# Fitting an antibody to a DUF4268 domain

A tyrosine sits in a short loop between a helix and a strand of the DUF4268 domain-containing protein from Peptoniphilus gorbachii, offering an aromatic ring to lean on and a hydroxyl for hydrogen bonding. The surface around it is the site for an antibody Fv. All structures and binding outcomes here come from computation, and none has been measured.

Target sequence: MRSVKVSMTLNKSSKEENKYAFDYLYRNKESIENNLGYKLFCNRLDDKKVSTIDVAIENINSRDKSNWEKIAKFHAEMSDAFYKEFVPRLREFQDK

Starting design: VH: EVQLVQSGAEVKKPGASVKVSCKASGYPALLHTISWVRQAPGQRLEWMGYIQLFFGIIKYNEKFTGRVTITRDTSASTAYMELSSLRSEDTAVYYCARTLVMTEDTPSSRFLYWGQGTLVTVSS VL: DIQMTQSPSSLSASVGDRVTITCRASQDIKNEFNWYQQKPGKAPKLLLYYTSRLFSGVPSRFSGSGSGTDYTLTISSLQPEDFATYFCQQGYSLPWTFGGGTKVEIK

Numbering runs sequentially along each chain rather than following an antibody scheme. Each trial makes its swaps on the working design, the best so far, and they are carried forward only if they improve on it.

## Trial 1: heavy-chain Y27H/F55L/R98K/L112A

Heavy-chain Y27H/F55L/R98K/L112A is a far poorer predicted binder, with no reliable placement on the target. Originally, Y27 in CDR-H1 hydrogen-bonds to target D80 and lies against A81 and K84, while F55 in CDR-H2 meets target I57, I60, K70, I71 and F74. In CDR-H3, R98 bonds to the backbone of target N35 and L36, and L112 touches target N34. Every replacement is smaller, so lost reach is a plausible cause.

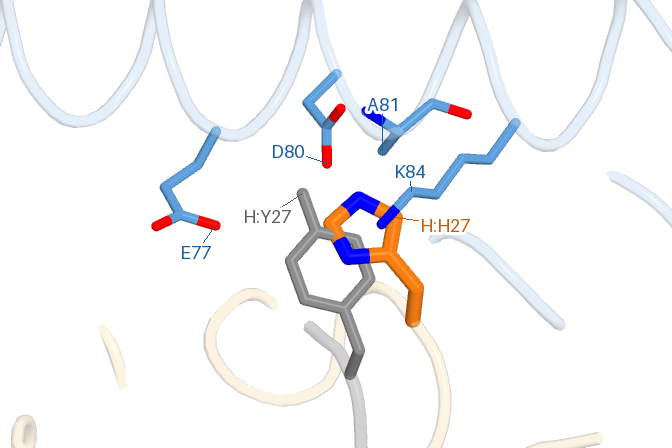
Heavy-chain Y27H near target E77, D80, A81 and K84, with the old side chain gray, the new one orange and target residues blue. The close-ups each come from a single predicted structure, whose polar contacts are dashed; the discussion ignores those that don't recur across predictions.

## Trial 2: heavy-chain Q52V/V101R/E104G, light-chain Y49F

Heavy-chain Q52V/V101R/E104G with light-chain Y49F also gives a much poorer predicted binder. Valine cannot make the hydrogen bond from CDR-H2's Q52 to target Y38, and phenylalanine lacks the hydroxyl that framework Y49 offers target N34. In CDR-H3, G104 loses a backbone bond to target E58, while R101 keeps valine's contacts with target G37 and Y38. The missing bonds may add up.

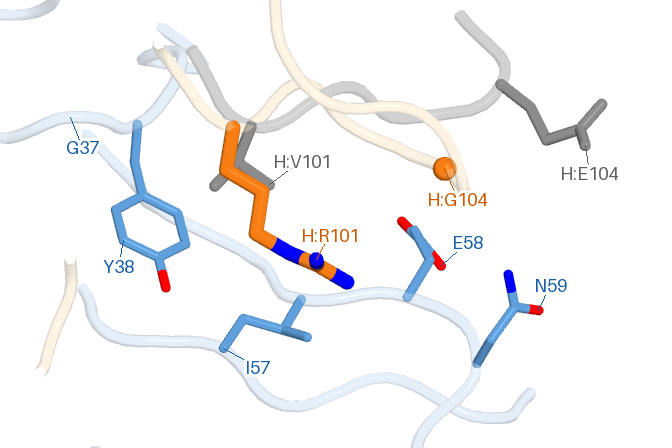
Heavy-chain V101R/E104G beside target G37, Y38, I57 and E58.

## Trial 3: heavy-chain D105V/L112I

With heavy-chain D105V/L112I, the design is a far poorer predicted binder and its pose is uncertain. Removing the CDR-H3 aspartate should ease repulsion from target E58, and isoleucine resembles the leucine touching target N34, so contacts do not explain this. Both newcomers branch close to the backbone, which might strain the loop.

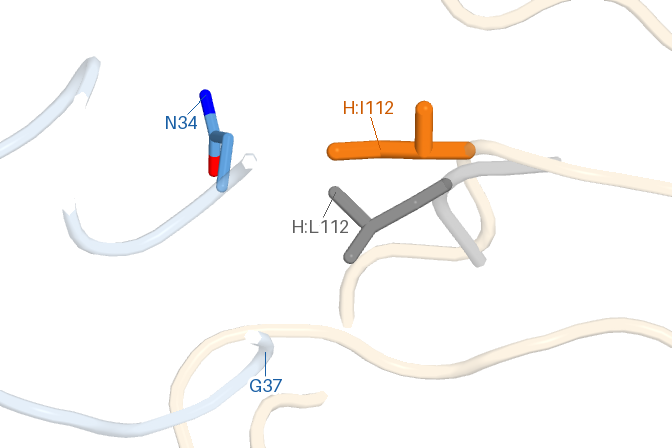
Heavy-chain L112I, laid onto the earlier design's pose, near target N34 and G37.

## Trial 4: heavy-chain Y27A/Q52N/L100F, light-chain Y49G

Combining heavy-chain Y27A/Q52N/L100F with light-chain Y49G yields a much poorer predicted binder that finds no dependable pose. The binder gives up the tyrosines facing target D80 and N34 and shortens the amide reaching target Y38. It also puts a ring where CDR-H3's L100 fits against target E33, G37 and Y38. Any of these could be responsible.

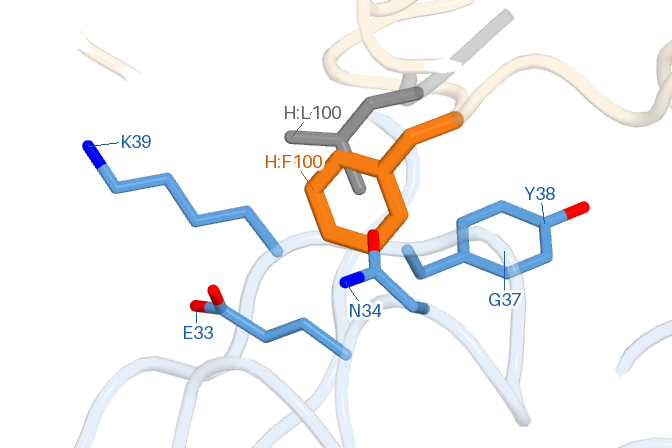
Heavy-chain L100F beside target E33, G37, Y38 and K39.

## Trial 5: heavy-chain I57H/R98Y/D105I/T106W

Heavy-chain I57H/R98Y/D105I/T106W is a far poorer predicted binder, again without a trustworthy pose. Histidine brings polarity where CDR-H2's I57 meets target I57 and I60, and tyrosine removes the arginine that bonds to the target backbone. Tryptophan may crowd target F41, which the small T106 touches, and position 105 again takes a branched residue.

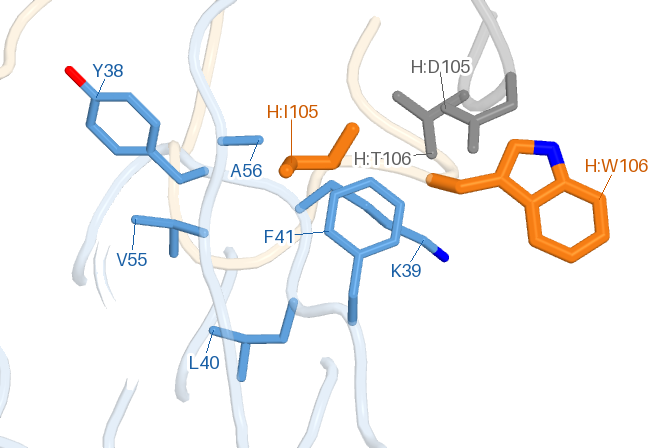
Heavy-chain D105I/T106W, laid onto the earlier design's pose, near target K39, L40, F41 and A56.

## Trial 6: heavy-chain V101I/T106L

Heavy-chain V101I/T106L makes a poorer predicted binder. I101 retains the backbone bond to target G37 but no longer rests on Y38, and L106 loses threonine's contact with target F41. Heavy-chain E104 also drops its backbone bond to target E58. Extra hydrophobic bulk alone does not seem to improve the fit of CDR-H3.

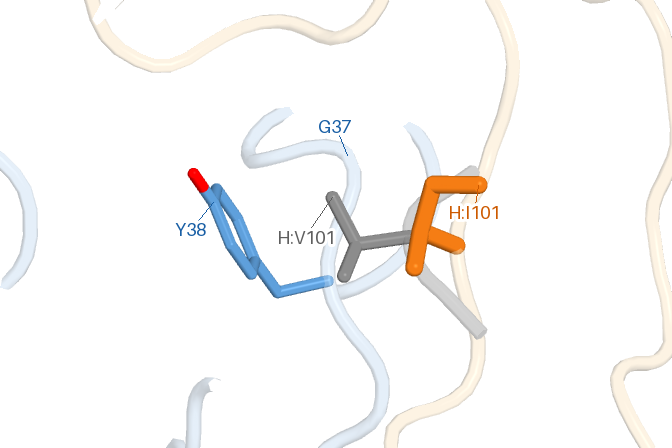
Heavy-chain V101I beside target G37 and Y38.

## Trial 7: heavy-chain L100R/T103S

The heavy-chain pair L100R/T103S produces a much poorer predicted binder whose position is unresolved. Arginine replaces the leucine lying against the target's G37 loop with a long, charged group near target K39. Serine removes a methyl from CDR-H3's T103, which contacts target F41 and E58. Either could loosen the fit.

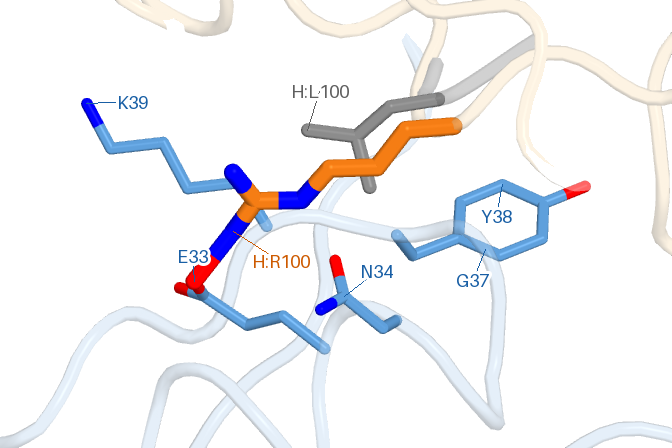
Heavy-chain L100R among target E33, G37, Y38 and K39.

## Trial 8: heavy-chain F55M, light-chain R53T

Heavy-chain F55M with light-chain R53T is a poorer predicted binder. Methionine still reaches target I57, I60 and K70 but misses I71 and F74, suggesting that a broad ring fills this patch better. In CDR-L2, threonine only grazes target E30, where arginine forms a salt bridge. Their separate costs are unknown.

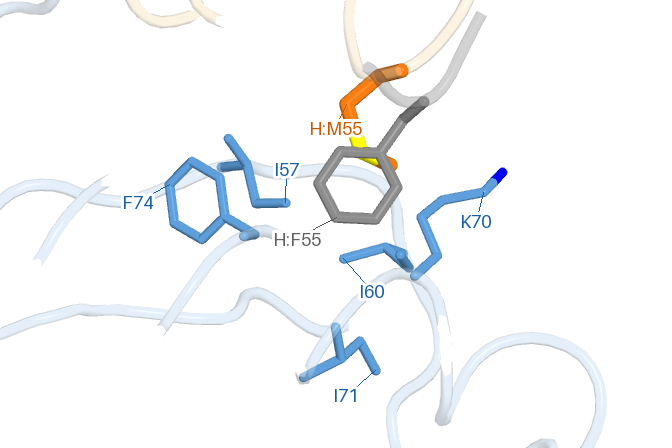
Heavy-chain F55M among target I57, I60, K70, I71 and F74.

## Trial 9: light-chain Y49M/R53K

Light-chain Y49M/R53K is about as good a predicted binder as the working design, which stays in place. Lysine preserves the salt bridge to target E30, and methionine touches E30 while giving up N34. Elsewhere, heavy-chain V101 gains a backbone bond to target K39 and heavy-chain Y27 loses its bond to target D80. Gains and losses may cancel.

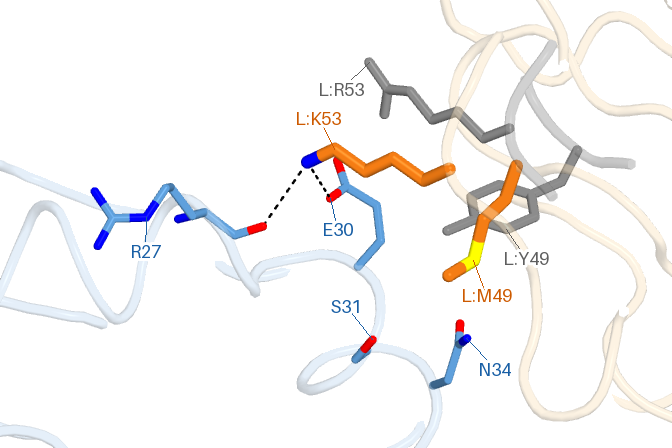
Light-chain Y49M/R53K near target R27, E30, S31 and N34.

## Trial 10: heavy-chain V101Y/T106Q

Heavy-chain V101Y/T106Q is a better predicted binder and becomes the working design. Y101 keeps valine's contacts with target G37 and Y38, extends to target I57, and hydrogen-bonds to the backbone of E58. Q106 lies against target K39 as well as F41. A ring with a polar tip appears well suited to bridging loop and strand, though the swaps share the credit.

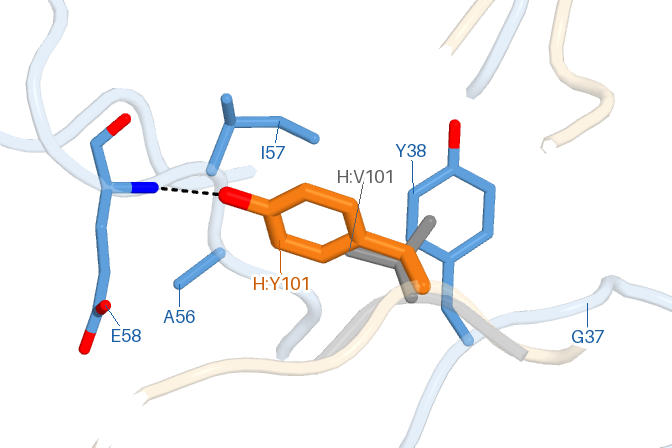
Heavy-chain V101Y beside target G37, Y38, I57 and E58.

## Trial 11: heavy-chain Y27V/F55Y

Introducing heavy-chain Y27V/F55Y gives a far poorer predicted binder. V27 makes no lasting contact where tyrosine spans target D80, A81 and K84. Y55 bonds to the backbone of target E58 but leaves I60, K70 and F74, and heavy-chain L31 and Q52 lose their bonds to target Y38. One new hydrogen bond seems poor compensation.

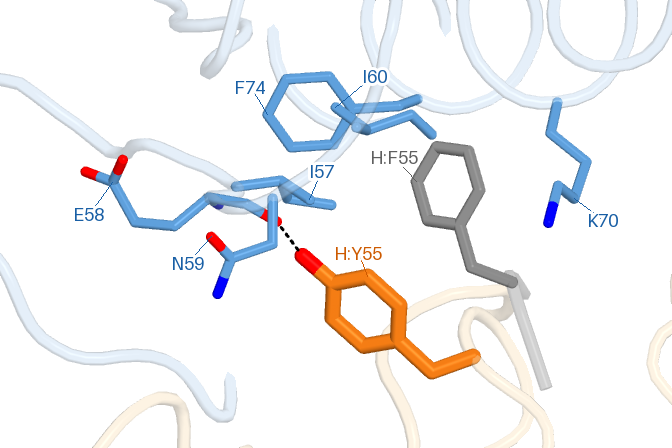
Heavy-chain F55Y near target I57, E58, I60, K70 and F74.

## Trial 12: heavy-chain L100E/Q106M

Heavy-chain L100E/Q106M leaves a much poorer predicted binder with no settled pose. Glutamate replaces the leucine against target G37, bringing negative charge near target E33. Methionine removes the amide lying by target K39 and F41. Repulsion or burial of the new charge is a possible cause.

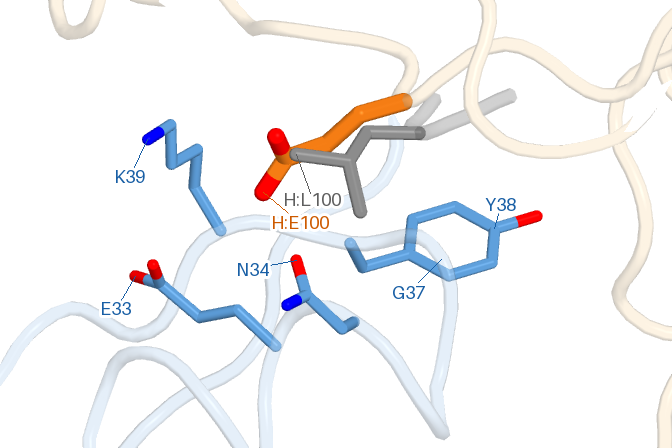
Heavy-chain L100E among target E33, N34, G37 and K39.

## Trial 13: heavy-chain R110Y/L112G

With heavy-chain R110Y/L112G, the design is a better predicted binder, and both CDR-H3 swaps are kept. R110 forms a salt bridge with target E33 but sits near the like-charged K39. Tyrosine gives up both interactions, keeps a hydrogen bond to target N34 and also rests against it. G112 no longer touches N34, perhaps making room for heavy-chain R98, whose bonds shift there from target N35 and L36.

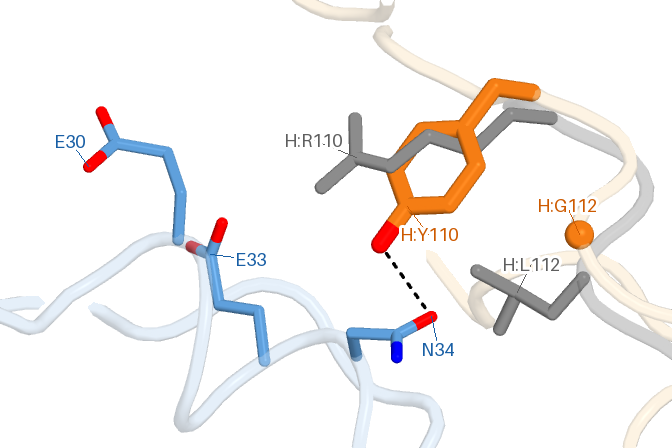
Heavy-chain R110Y/L112G near target E30, E33 and N34.

## Trial 14: heavy-chain Y27Q/L31W, light-chain Y50W/R53K

Heavy-chain Y27Q/L31W plus light-chain Y50W/R53K is a far poorer predicted binder that cannot be placed reliably. CDR-H1's L31 nestles among target Y38, F74, E77 and M78, where tryptophan may be too large, and position 27 again loses its ring. In CDR-L2, Y50 has no stable contact to lose, and lysine keeps the charge facing target E30, so suspicion falls mainly on the heavy-chain swaps.

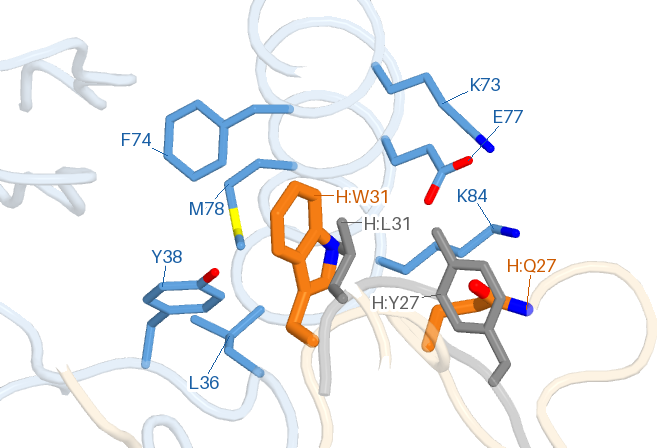
Heavy-chain Y27Q/L31W near target Y38, F74, E77, M78 and K84.

## Trial 15: heavy-chain T103A/E104K

Heavy-chain T103A/E104K is neither a better nor a poorer predicted binder, and is not kept. Alanine maintains threonine's contacts with target F41, A56 and E58. Lysine removes the like-charge pairing with target E58 but loses the backbone bond and forms no salt bridge. Opposite charges do not automatically pair.

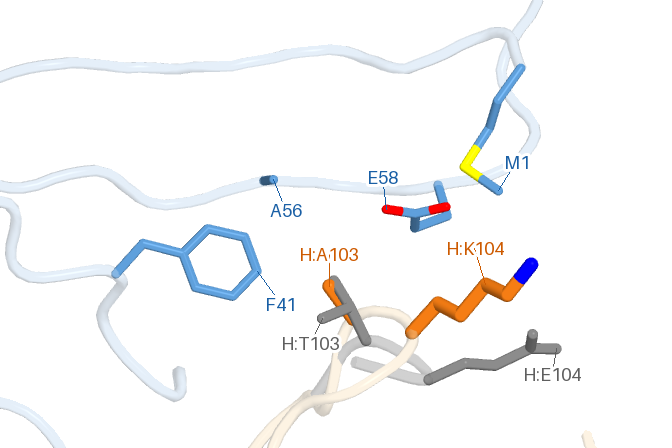
Heavy-chain T103A/E104K beside target F41, A56 and E58.

## Trial 16: heavy-chain I57Y/L100I, light-chain Y50N/F55D

Heavy-chain I57Y/L100I with light-chain Y50N/F55D makes a much poorer predicted binder. Y57 leaves target I60 to bond with N59, and I100 trades target E33 for Y38. In CDR-L2, N50 remains out of steady contact, and D55 scarcely reaches target N34, which phenylalanine covers. Heavy-chain Y110 also loses its bond to N34, so several footholds appear to slip together.

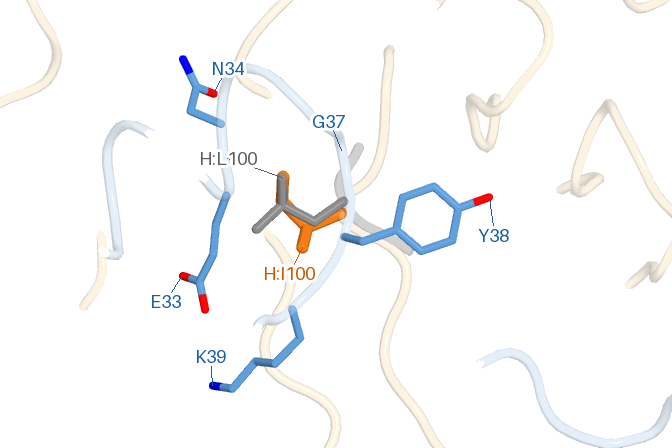
Heavy-chain L100I among target E33, G37, Y38 and K39.

## Trial 17: heavy-chain F54I/R98E

The heavy-chain variant F54I/R98E is a far poorer predicted binder. In CDR-H2, isoleucine keeps target K73 and F74 but loses phenylalanine's packing and backbone bond with K70. E98 abandons the arginine's bonds to target N34, as expected of a side chain that cannot donate to a backbone carbonyl. Heavy-chain Y101 also loses a backbone bond to target K39.

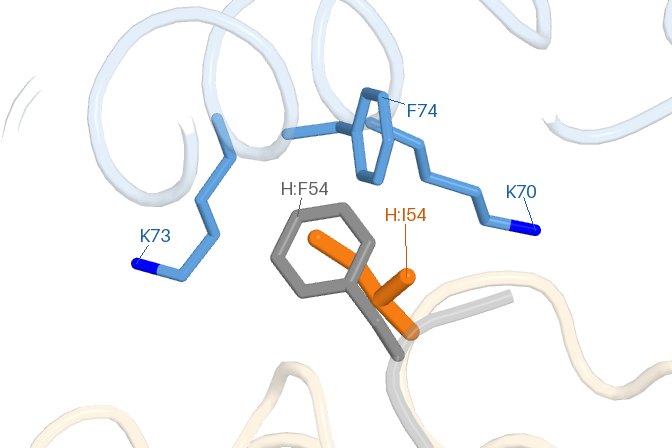
Heavy-chain F54I against target K70, K73 and F74.

## Trial 18: heavy-chain M102A/D105G/P107H, light-chain R53I

Heavy-chain M102A/D105G/P107H with light-chain R53I is a better predicted binder and is adopted. A102 still touches target K39, H107 newly brushes it, and G105 removes a negative charge near target E58. Heavy-chain Q106 gains a bond to the backbone of target L40, perhaps because adding glycine and removing proline lets CDR-H3 settle. Light-chain I53 rests on target E30 without the salt bridge, which therefore seems dispensable.

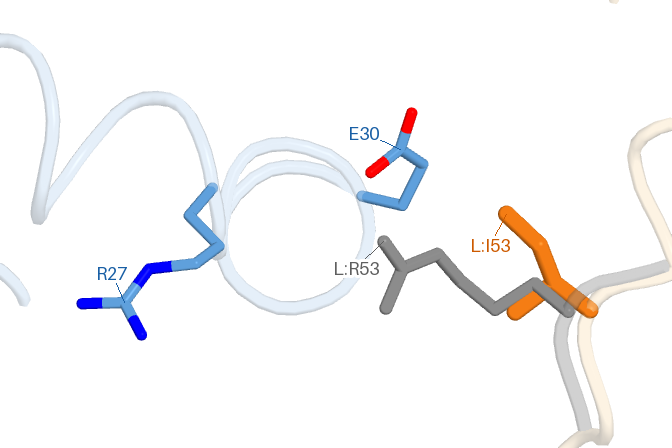
Light-chain R53I beside target R27 and E30.

## The resulting design

The best design overall carries heavy-chain V101Y/M102A/D105G/T106Q/P107H/R110Y/L112G and light-chain R53I. It is a far better predicted binder than the start, with a confidently modelled interface.

Final design: VH: EVQLVQSGAEVKKPGASVKVSCKASGYPALLHTISWVRQAPGQRLEWMGYIQLFFGIIKYNEKFTGRVTITRDTSASTAYMELSSLRSEDTAVYYCARTLYATEGQHSSYFGYWGQGTLVTVSS VL: DIQMTQSPSSLSASVGDRVTITCRASQDIKNEFNWYQQKPGKAPKLLLYYTSILFSGVPSRFSGSGSGTDYTLTISSLQPEDFATYFCQQGYSLPWTFGGGTKVEIK

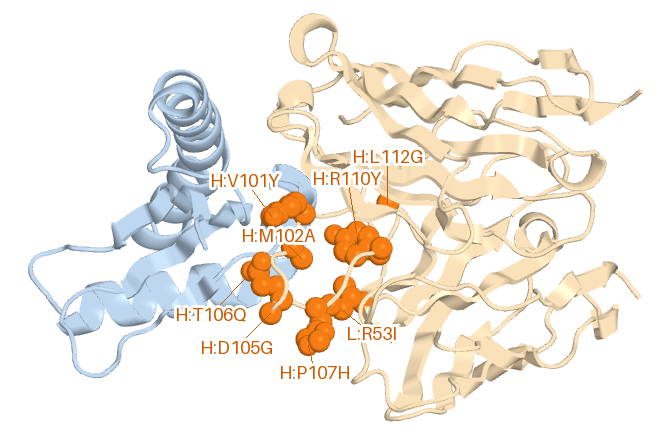
The whole final complex, with the target pale blue, the binder pale orange and side chains that differ from the start as orange spheres.

## What this target wants from a binder

No swap is tested alone, so these preferences are inferences. Along the target's helix from K70 to K84 and the neighboring I57 and I60, the predictions favor the original heavy-chain residues: tyrosine at 27, leucine at 31, phenylalanine at 54 and 55, and isoleucine at 57. Heavy-chain Q52 supplies an amide for target Y38.

Across the target's loop and strands, they favor heavy-chain leucine at 100, tyrosine at 101, a small residue at 103 and glutamine at 106, with hydrogen bonds to the target backbone. Target N34 suits heavy-chain R98 and Y110, and glycine fits at heavy-chain 105 and 112. Light-chain 49, 50 and 53 cover target E30, where a salt bridge appears optional.

The predictions disfavor replacing the heavy-chain rings at 27, 54 and 55, the leucine at 100 or the arginine at 98. They also argue against tryptophan at heavy-chain 31 and against valine or isoleucine at heavy-chain 105.